# Shaping a minibinder around a tryptophan on dihydroneopterin aldolase

A tryptophan sits in the middle of this site on dihydroneopterin aldolase from a Spirochaetaceae bacterium, with arginines to one side and acidic residues nearby. A 67-residue minibinder was modelled against it. All structures and effects described here were computed, and none was measured in an experiment.

Target sequence: MQRDGVQLVDVGFHGLAVSCVIGVRESERLSAQDVLLDLSVRYDAARAIASDSLEDAIDYTAAARWCAACLRRSRFRLLERACAALAEGLLDEFSAATEVRVTLRKPRALQEGDYAYASLHRVR

Starting binder: MKLSDEQFIRFMRLRREVLKEHPELKRDFALILAILDGDADQAAYLGNGRKPEDHPLYKKAVEVVAQ

Computed backbone of the complex, before any changes:
């Protein structure tokens, strides 16, 4: 029995809070709100598993920081646009990634609901 | 102490462009980021006792984040 050598894993995080301007309403344009980010990044981790070394892995802490910086600077109107920008940027900045899933939640978007959200899956 | 959002984005853009042709420099960029962020514990770990300020990429990274 031969191994194929590929070990696809998903790494990431849930519930990263980023204070940023997002939304189309006038009140949303004027002040930041907390947005919650879930990120999943898929890559072939065979080398990282073998070496137990961060340099062979996708650094999800760096990915989180990049996403937060992007959200803070971009002042997106639509959650869908924000998700697309994050997914495109993550695939660009982390070349080992083959797929990303980005979910953004706005906890204060609905009067009687928990949150509004958008979720996007991008494959390289 | 830590890089600002704008400085970090500029750093990551430089990293992305260099790693396209020189993927072996991934650890070097991790070390340089730790230094620029003032994270002495991480810089010591990644540097393995070496002083990274003499690294050719360090000077370039400082220039890029200062724009």
């Amino acid at each position: 029995m031969q191994r194929d050598g590929v070990q696809l894993v998903d790494v990431g995080f849930h519930g990263l809070a980023v204070s940023c301007v997002i939304g189309v309403r006038e009140s949303e344009r004027l002040s930041a709100q907390d947005v919650l980010l879930d990120l999943s990044v898929r890559y072939d981790a065979a080398r990282a598993i073998a070496s137990d070394s961060l340099e062979d892995a996708i650094d999800y802490t760096a990915a989180a920081r990049w996403c937060a910086a992007c959200l803070r600077r971009s002042r997106f109107r639509l959650l869908e646009r924000a998700c697309a920008a994050l997914a495109e940027g993550l695939l660009d900045e982390f070349s080992a990634a083959t797929e990303v899933r980005v979910t953004l939640r706005k906890p204060r978007a609905l009067q009687e609901g928990d949150y509004a959200y958008a979720s996007l899956h991008r494959v390289r | 102490m830590k890089l600002s959002d704008e400085q970090f984005i500029r750093f990551m853009r430089l990293r992305r462009e260099v790693l396209k042709e020189h993927p072996e420099l991934k650890r070097d960029f991790a070390l340089i980021l730790a230094i620029l962020d003032g994270d002495a514990d991480q810089a010591a770990y990644l540097g393995n006792g070496r002083k990274p300020e003499d690294h050719p990429l360090y000077k370039k990274a400082v220039e890029v984040v200062a724009q």

Binder helix 1 laid F8, I9 and M12 across the target's W66, A69 and F94. Around them, binder D5, E6, R16 and D37 formed salt bridges with target R72, R73, E93 and R65, respectively. Each round mutated the parent sequence, meaning the best binder so far, and was judged against it.

## Helix 1 and the tryptophan patch

I9->L/M12->F was predicted to leave the binder holding the target more tightly. In helix 1, I9 had touched target A69 and R73, whereas L9 lay against W66 and A69. F12 kept the methionine's partners, target W66, E93 and F94. Leucine suits a helix, and a rigid phenyl ring may fit between aromatic neighbours better than a flexible methionine, though neither mutation was tested alone. Both entered the parent sequence.

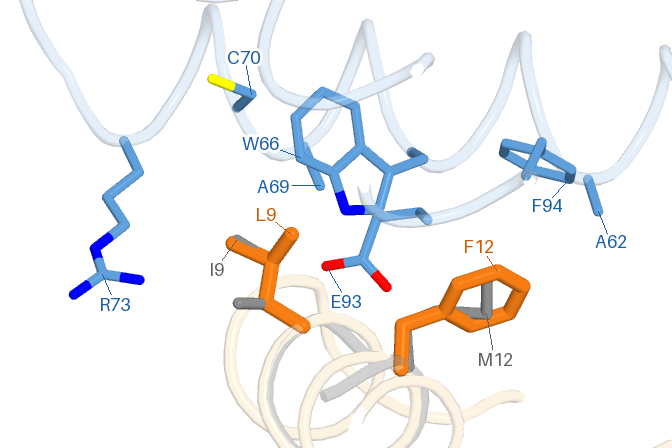
M12->F and I9->L near target W66, A69, R73 and F94, with old side chains in gray, new ones in orange and target residues in blue. These views use one predicted model apiece and draw its polar contacts as dashes; the discussion ignores those that don't recur across predictions.

The predicted effect of D5->F was that binding got much weaker. Early in helix 1, D5 had rested on target A69 and paired with R72, but the variant could not be placed reliably on the target. A phenyl ring is bulkier and cannot form that salt bridge, either of which may explain the loss. D5 stayed.

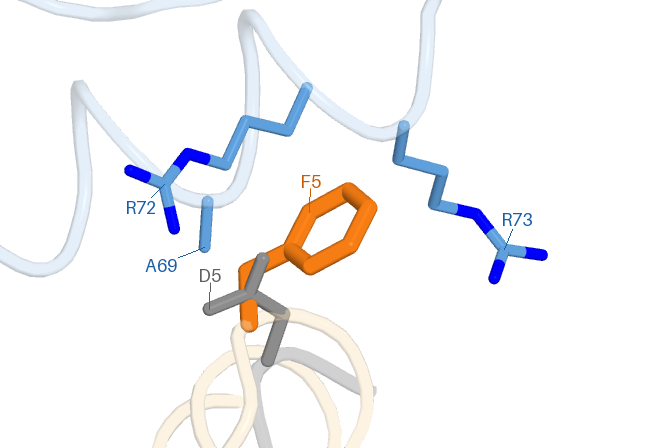
D5->F beside target A69, R72 and R73.

## The acidic side of the site

The R16->K/K26->F variant was expected to bind far less strongly, and was dropped. R16 in helix 1 had lain against target D92 and E93, forming a salt bridge with the latter, while K26 in helix 2 had hydrogen-bonded to the backbone of target E55 and A57. No dependable complex emerged. Phenylalanine's side chain cannot donate those bonds, although the lysine at 16 may share the blame.

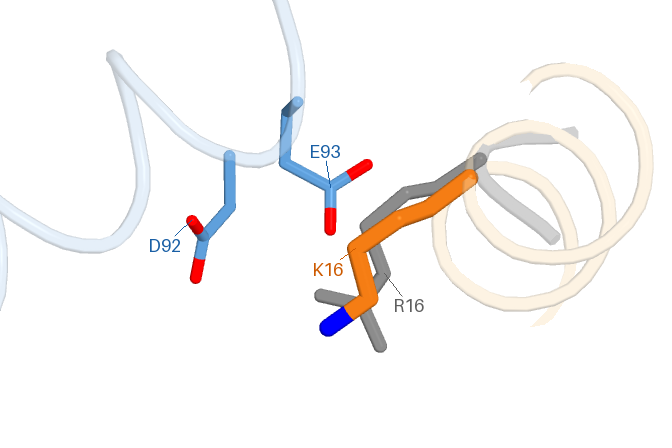
R16->K beside target D92 and E93.

As modelled, F12->W/K26->Y left the binder holding on much less tightly. W12 still touched target W66 and F94, reached A62 and hydrogen-bonded to the E93 backbone, while binder R15 lost its own bond to that backbone. Y26 leaned on target L54 and E55 in place of the lysine's hydrogen bonds. The new contacts apparently did not repay the lost ones, and the parent sequence stood.

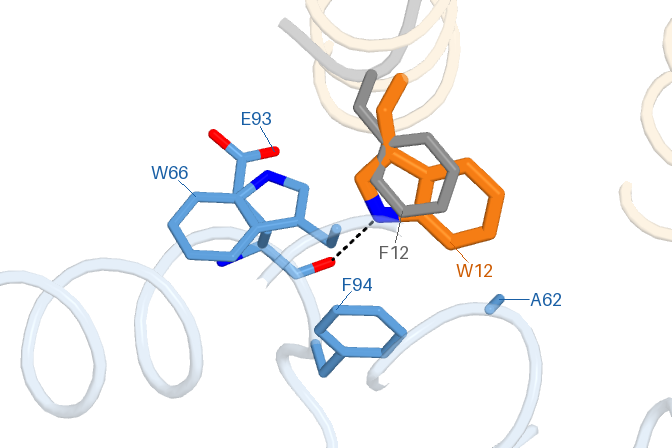
F12->W among target A62, W66, E93 and F94.

The computed effect of E6->D/R16->K was a large weakening of binding. Yet D6 in helix 1 kept the salt bridge to target R73, and K16 paired with both D92 and E93. The contacts do not explain this result, which shows that conserving charge is no guarantee. Neither mutation was kept.

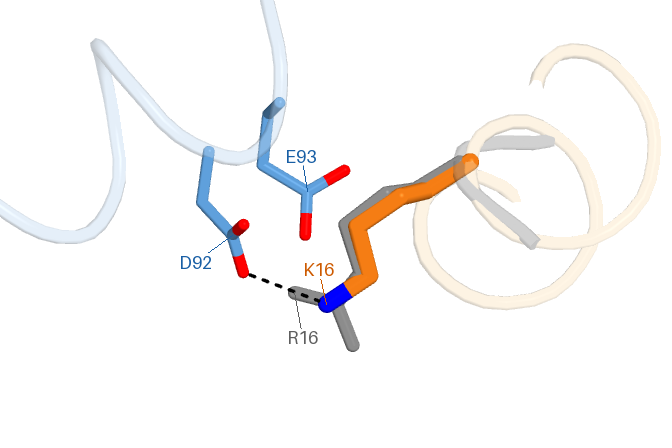
R16->K with target D92 and E93.

## The periphery, in helices 2 and 3

The R27->K/Q42->N variant was predicted to bind about as strongly as the parent sequence, which was retained. In helix 2, R27's salt bridge to target E55 dwindled to a glancing contact with K27. In helix 3, Q42 had only brushed target L54, and N42 made no lasting contact. These outer interactions seemed to contribute little.

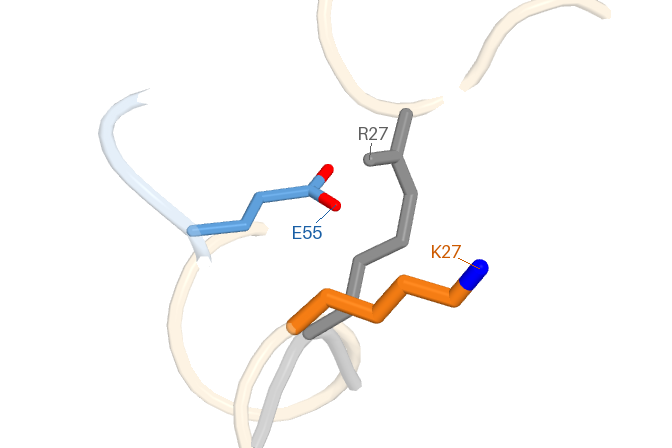
R27->K next to target E55.

Y45->K was expected to make the binder grip the target more tightly. Neither residue at this helix 3 position touched the target consistently, so direct contacts offer no explanation. Lysine may have suited the binder's own helix or surface better. K45 was carried forward.

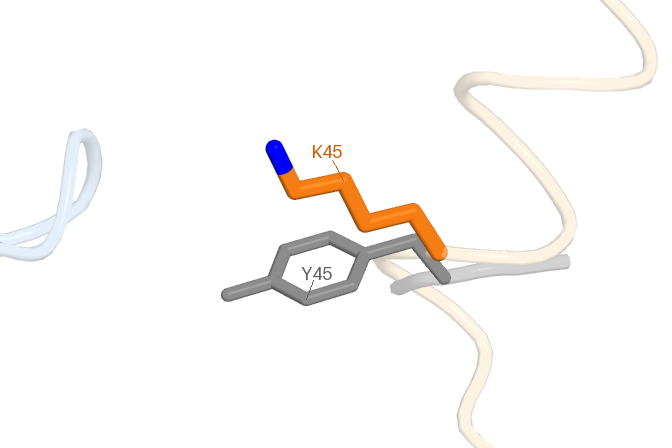
Y45->K, with no target residue near enough to be drawn.

## The aromatic centre and its neighbours

The modelled effect of L3->E/F12->M/R15->K was that binding became far weaker, and the variant was discarded. The backbone of L3, in the binder's opening loop, had hydrogen-bonded to target R65. F12 had covered the aromatic patch, and R15 had bonded to the target's E93 backbone. The complex was now too uncertain to interpret. Methionine had been compatible with the starting pose, so its return alone seems an incomplete explanation.

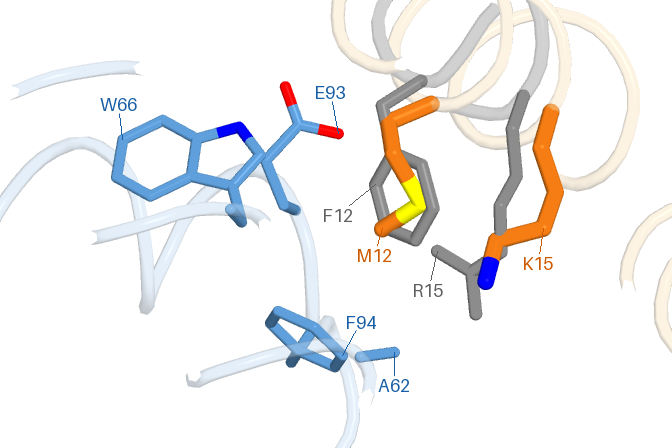
F12->M and R15->K near target A62, W66, E93 and F94.

The L9->W/R16->Y/L33->Q variant was computed to bind much less strongly. L9 had fitted against target W66 and A69, R16 had paired with E93, and L33 in helix 2 had grazed R65. No convincing arrangement was found. Tryptophan may have crowded the leucine's space, and tyrosine removed a charge facing acidic residues. The parent sequence was unchanged.

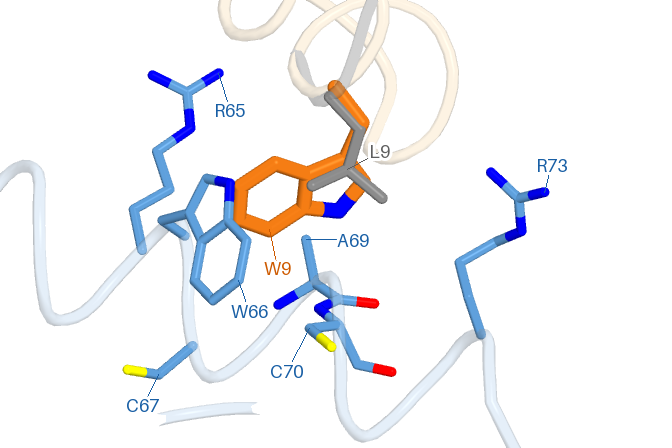
L9->W near target W66, A69, C70 and R73, with the variant overlaid on the earlier design's pose.

F12->T/K26->M was predicted to loosen binding greatly, and it was not adopted. The small T12 touched target W66 but no longer E93 or F94, and M26 gave up the lysine's backbone bonds without finding a stable partner. Elsewhere, binder L3 and R15 lost their hydrogen bonds, and R16 no longer nestled against target E93. Binder D5 and E6 settled against target R72 and R73, and R15 gained a salt bridge to E93, but these gains apparently could not compensate.

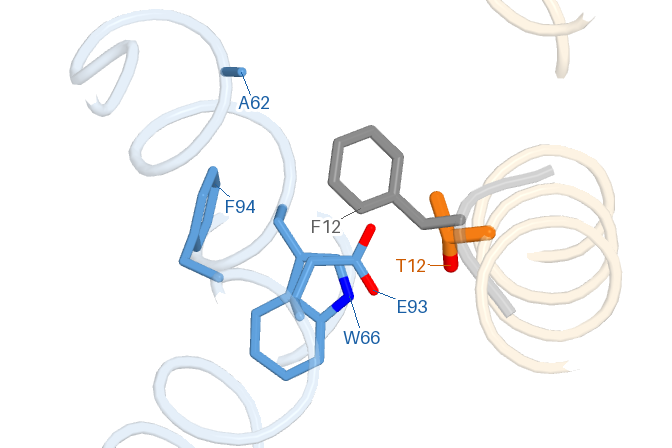
F12->T facing target A62, W66, E93 and F94.

The expected effect of D5->P/L9->R was much weaker binding, with no trustworthy model of the complex. Proline removed the charge that had paired with target R72. Arginine replaced a nonpolar contact on target W66 and A69 with a positive charge near R73. Either could have been costly, and both were rejected.

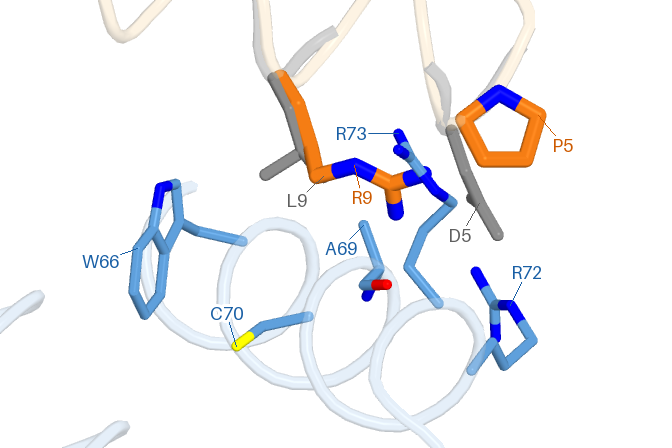
L9->R and D5->P near target W66, A69, R72 and R73, with the variant superposed on the earlier design's pose.

## The opening loop, helix 2 and the charged rim

The K2->A/L31->A/I35->K variant was predicted to bind more strongly. Loop position 2 only skimmed target R65 before and after, and helix 2 positions 31 and 35 had no persistent target contact in either form. The contacts leave the gain unexplained, though removing a positive charge near R65 or trimming hydrophobic side chains might have helped. All three mutations joined the parent sequence.

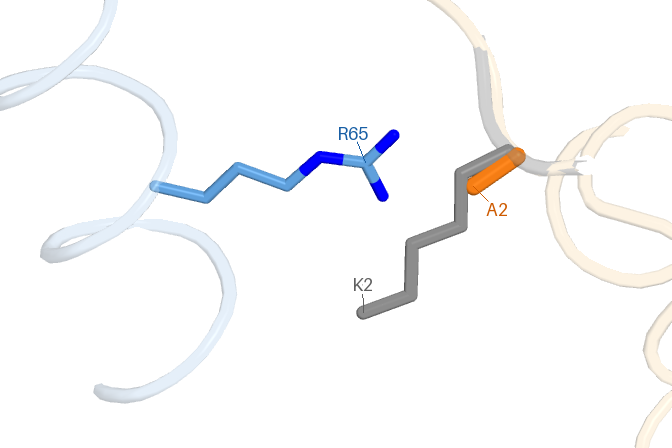
K2->A near target R65.

As modelled, F12->R/R16->Y/D37->N left the binder attached far less tightly, and it was set aside. It put a charge where F12 had met target W66 and F94, and neutralized the binder's salt-bridge partners for target E93 and R65, the latter being D37 in helix 2. With no credible docked structure, these plausible costs could not be separated.

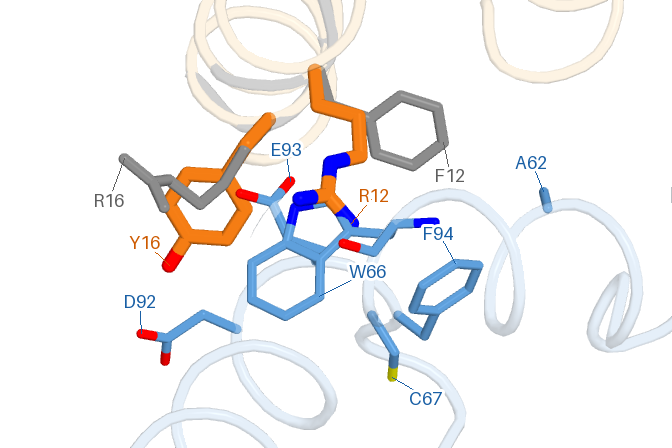
F12->R and R16->Y near target W66, D92, E93 and F94, with the variant placed on the earlier design's pose.

The predicted effect of R16->Y/L33->D was a steep fall in binding strength, and the binder's position became uncertain. Tyrosine again could not replace R16's salt bridge to target E93. Aspartate might have attracted target R65, which L33 had only brushed, but it is a poor helix former and may have disturbed helix 2. The parent sequence remained.

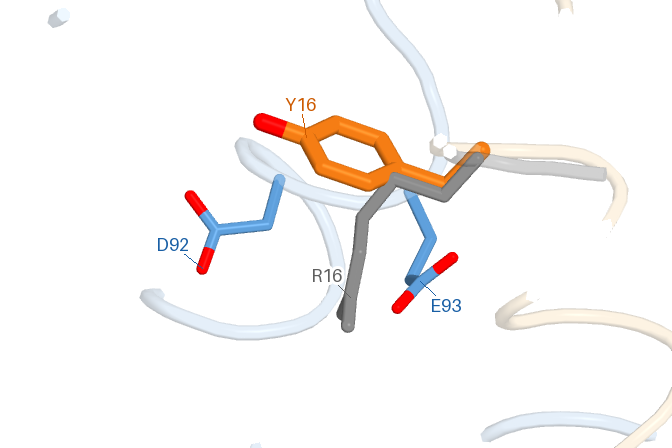
R16->Y opposite target D92 and E93.

The D37->E/H55->S variant was expected to bind less strongly, and was not kept. D37 had formed a salt bridge with target R65, which the longer E37 scarcely reached. Binder loop position 55 stayed clear of lasting target contact. The lost bridge is the likelier cause, suggesting that geometry mattered as well as charge, though an indirect effect of serine remains possible.

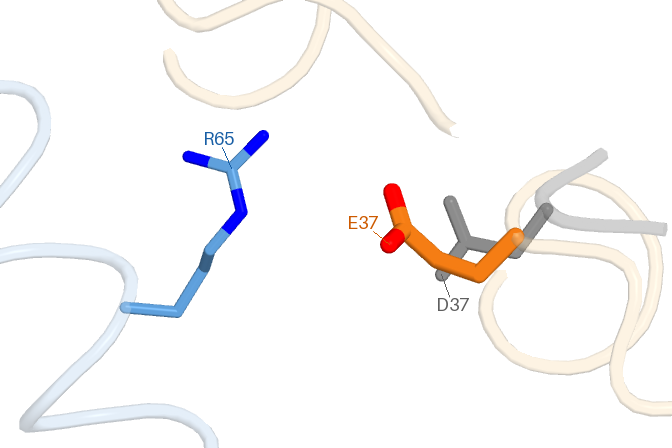
D37->E beside target R65.

R15->K/L33->F/D37->E left predicted binding far weaker, and no well-defined complex was obtained. It repeated the glutamate at position 37, enlarged another neighbour of target R65, and shortened the side chain that had bonded to the target's E93 backbone. The loss exceeded the preceding round's, hinting that K15 or F33 added a cost. None was retained.

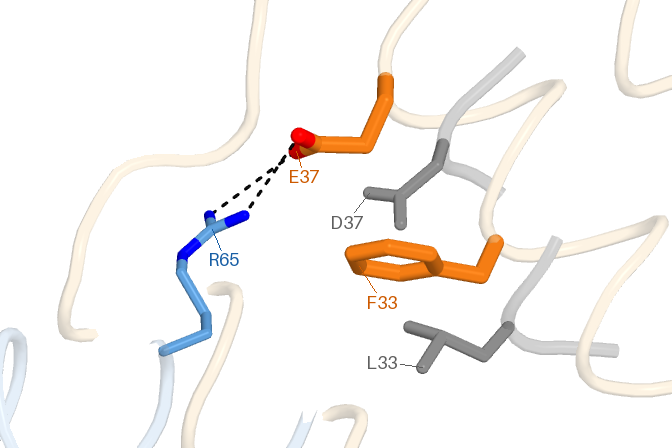
D37->E and L33->F around target R65.

## Along the target helix and out to E55

The computed effect of D5->Y/L9->Y was that binding got much weaker. D5 had paired with target R72, and L9 had been lying against W66, A69 and R73. The variant found no reliable placement and was dropped. Two large rings may not fit where the helices meet closely at target A69, consistent with the earlier aromatic mutations at these positions.

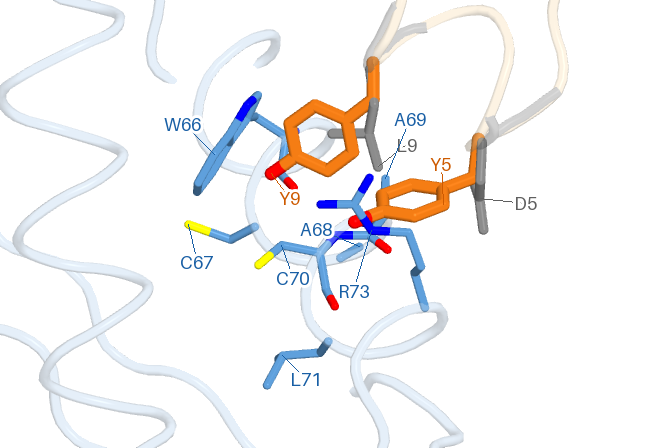
L9->Y and D5->Y near target W66, A69, C70 and R73, with the variant overlaid on the earlier design's pose.

The R27->I variant was predicted to bind about as strongly, so R27 stayed. Isoleucine still rested against target E55 but could form no salt bridge, and binder L9 lost its touch on target R73. As the lysine variant had suggested, the bridge to E55 appeared dispensable.

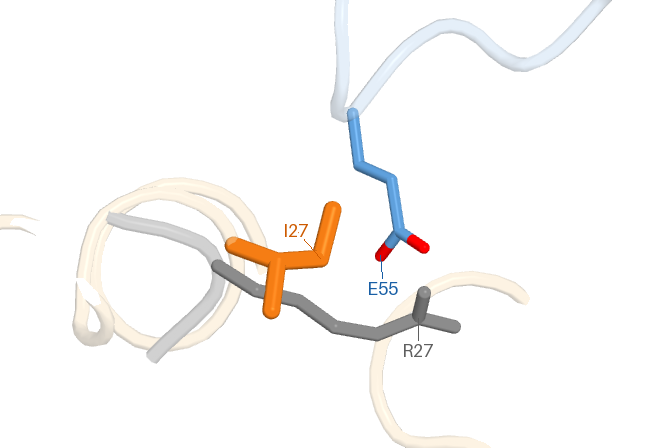
R27->I against target E55.

F8->Y/R15->E/R16->Q was expected to leave the binder holding the target much less tightly, and the parent sequence was kept. The binder adopted a different pose. F8 had lain on target R65 and W66, whereas Y8 met R72. E15 paired with target R75 instead of bonding to the E93 backbone, and Q16 lost hold of D92 and E93. Removing both positive charges may have released helix 1, though the added hydroxyl could also have contributed.

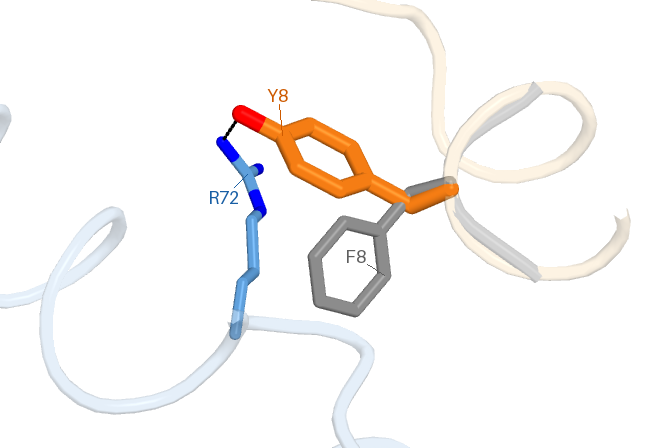
F8->Y near target R72, with the old binder overlaid on the new pose.

## What the target favors

The best design combined K2->A/I9->L/M12->F/L31->A/I35->K/Y45->K. It was predicted to bind far more strongly than the starting binder, with a confidently modelled interface.

Final binder: MALSDEQFLRFFRLRREVLKEHPELKRDFAAILAKLDGDADQAAKLGNGRKPEDHPLYKKAVEVVAQ

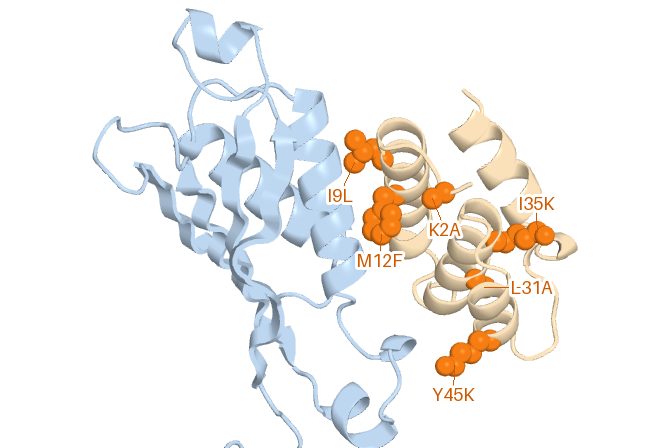
The final complex, with the target in pale blue, the binder in pale orange and side chains that differ from the start as orange spheres.

The predictions favor a nonpolar centre on binder helix 1: phenylalanine at 8 against target R65 and W66, leucine at 9 against W66 and A69, and phenylalanine at 12 against W66 and F94. Around it, they favor short acids at binder positions 5 and 37 for target R72 and R65, and glutamate at 6 beside R73. On the acidic side, they favor arginines at binder positions 15 and 16 for target E93 and D92, and lysine at 26 for the backbone of E55 and A57. Most of these preferences were inferred from combined mutations, with D5 the one tested alone.

The models argue against aromatic rings at binder positions 5 and 9, positive charge in the nonpolar centre, and assuming that like-charged residues are interchangeable. Position 27 was tolerant, and some predicted gains came from alanine or lysine at positions with little or no target contact, so the binder beyond the interface also deserves attention.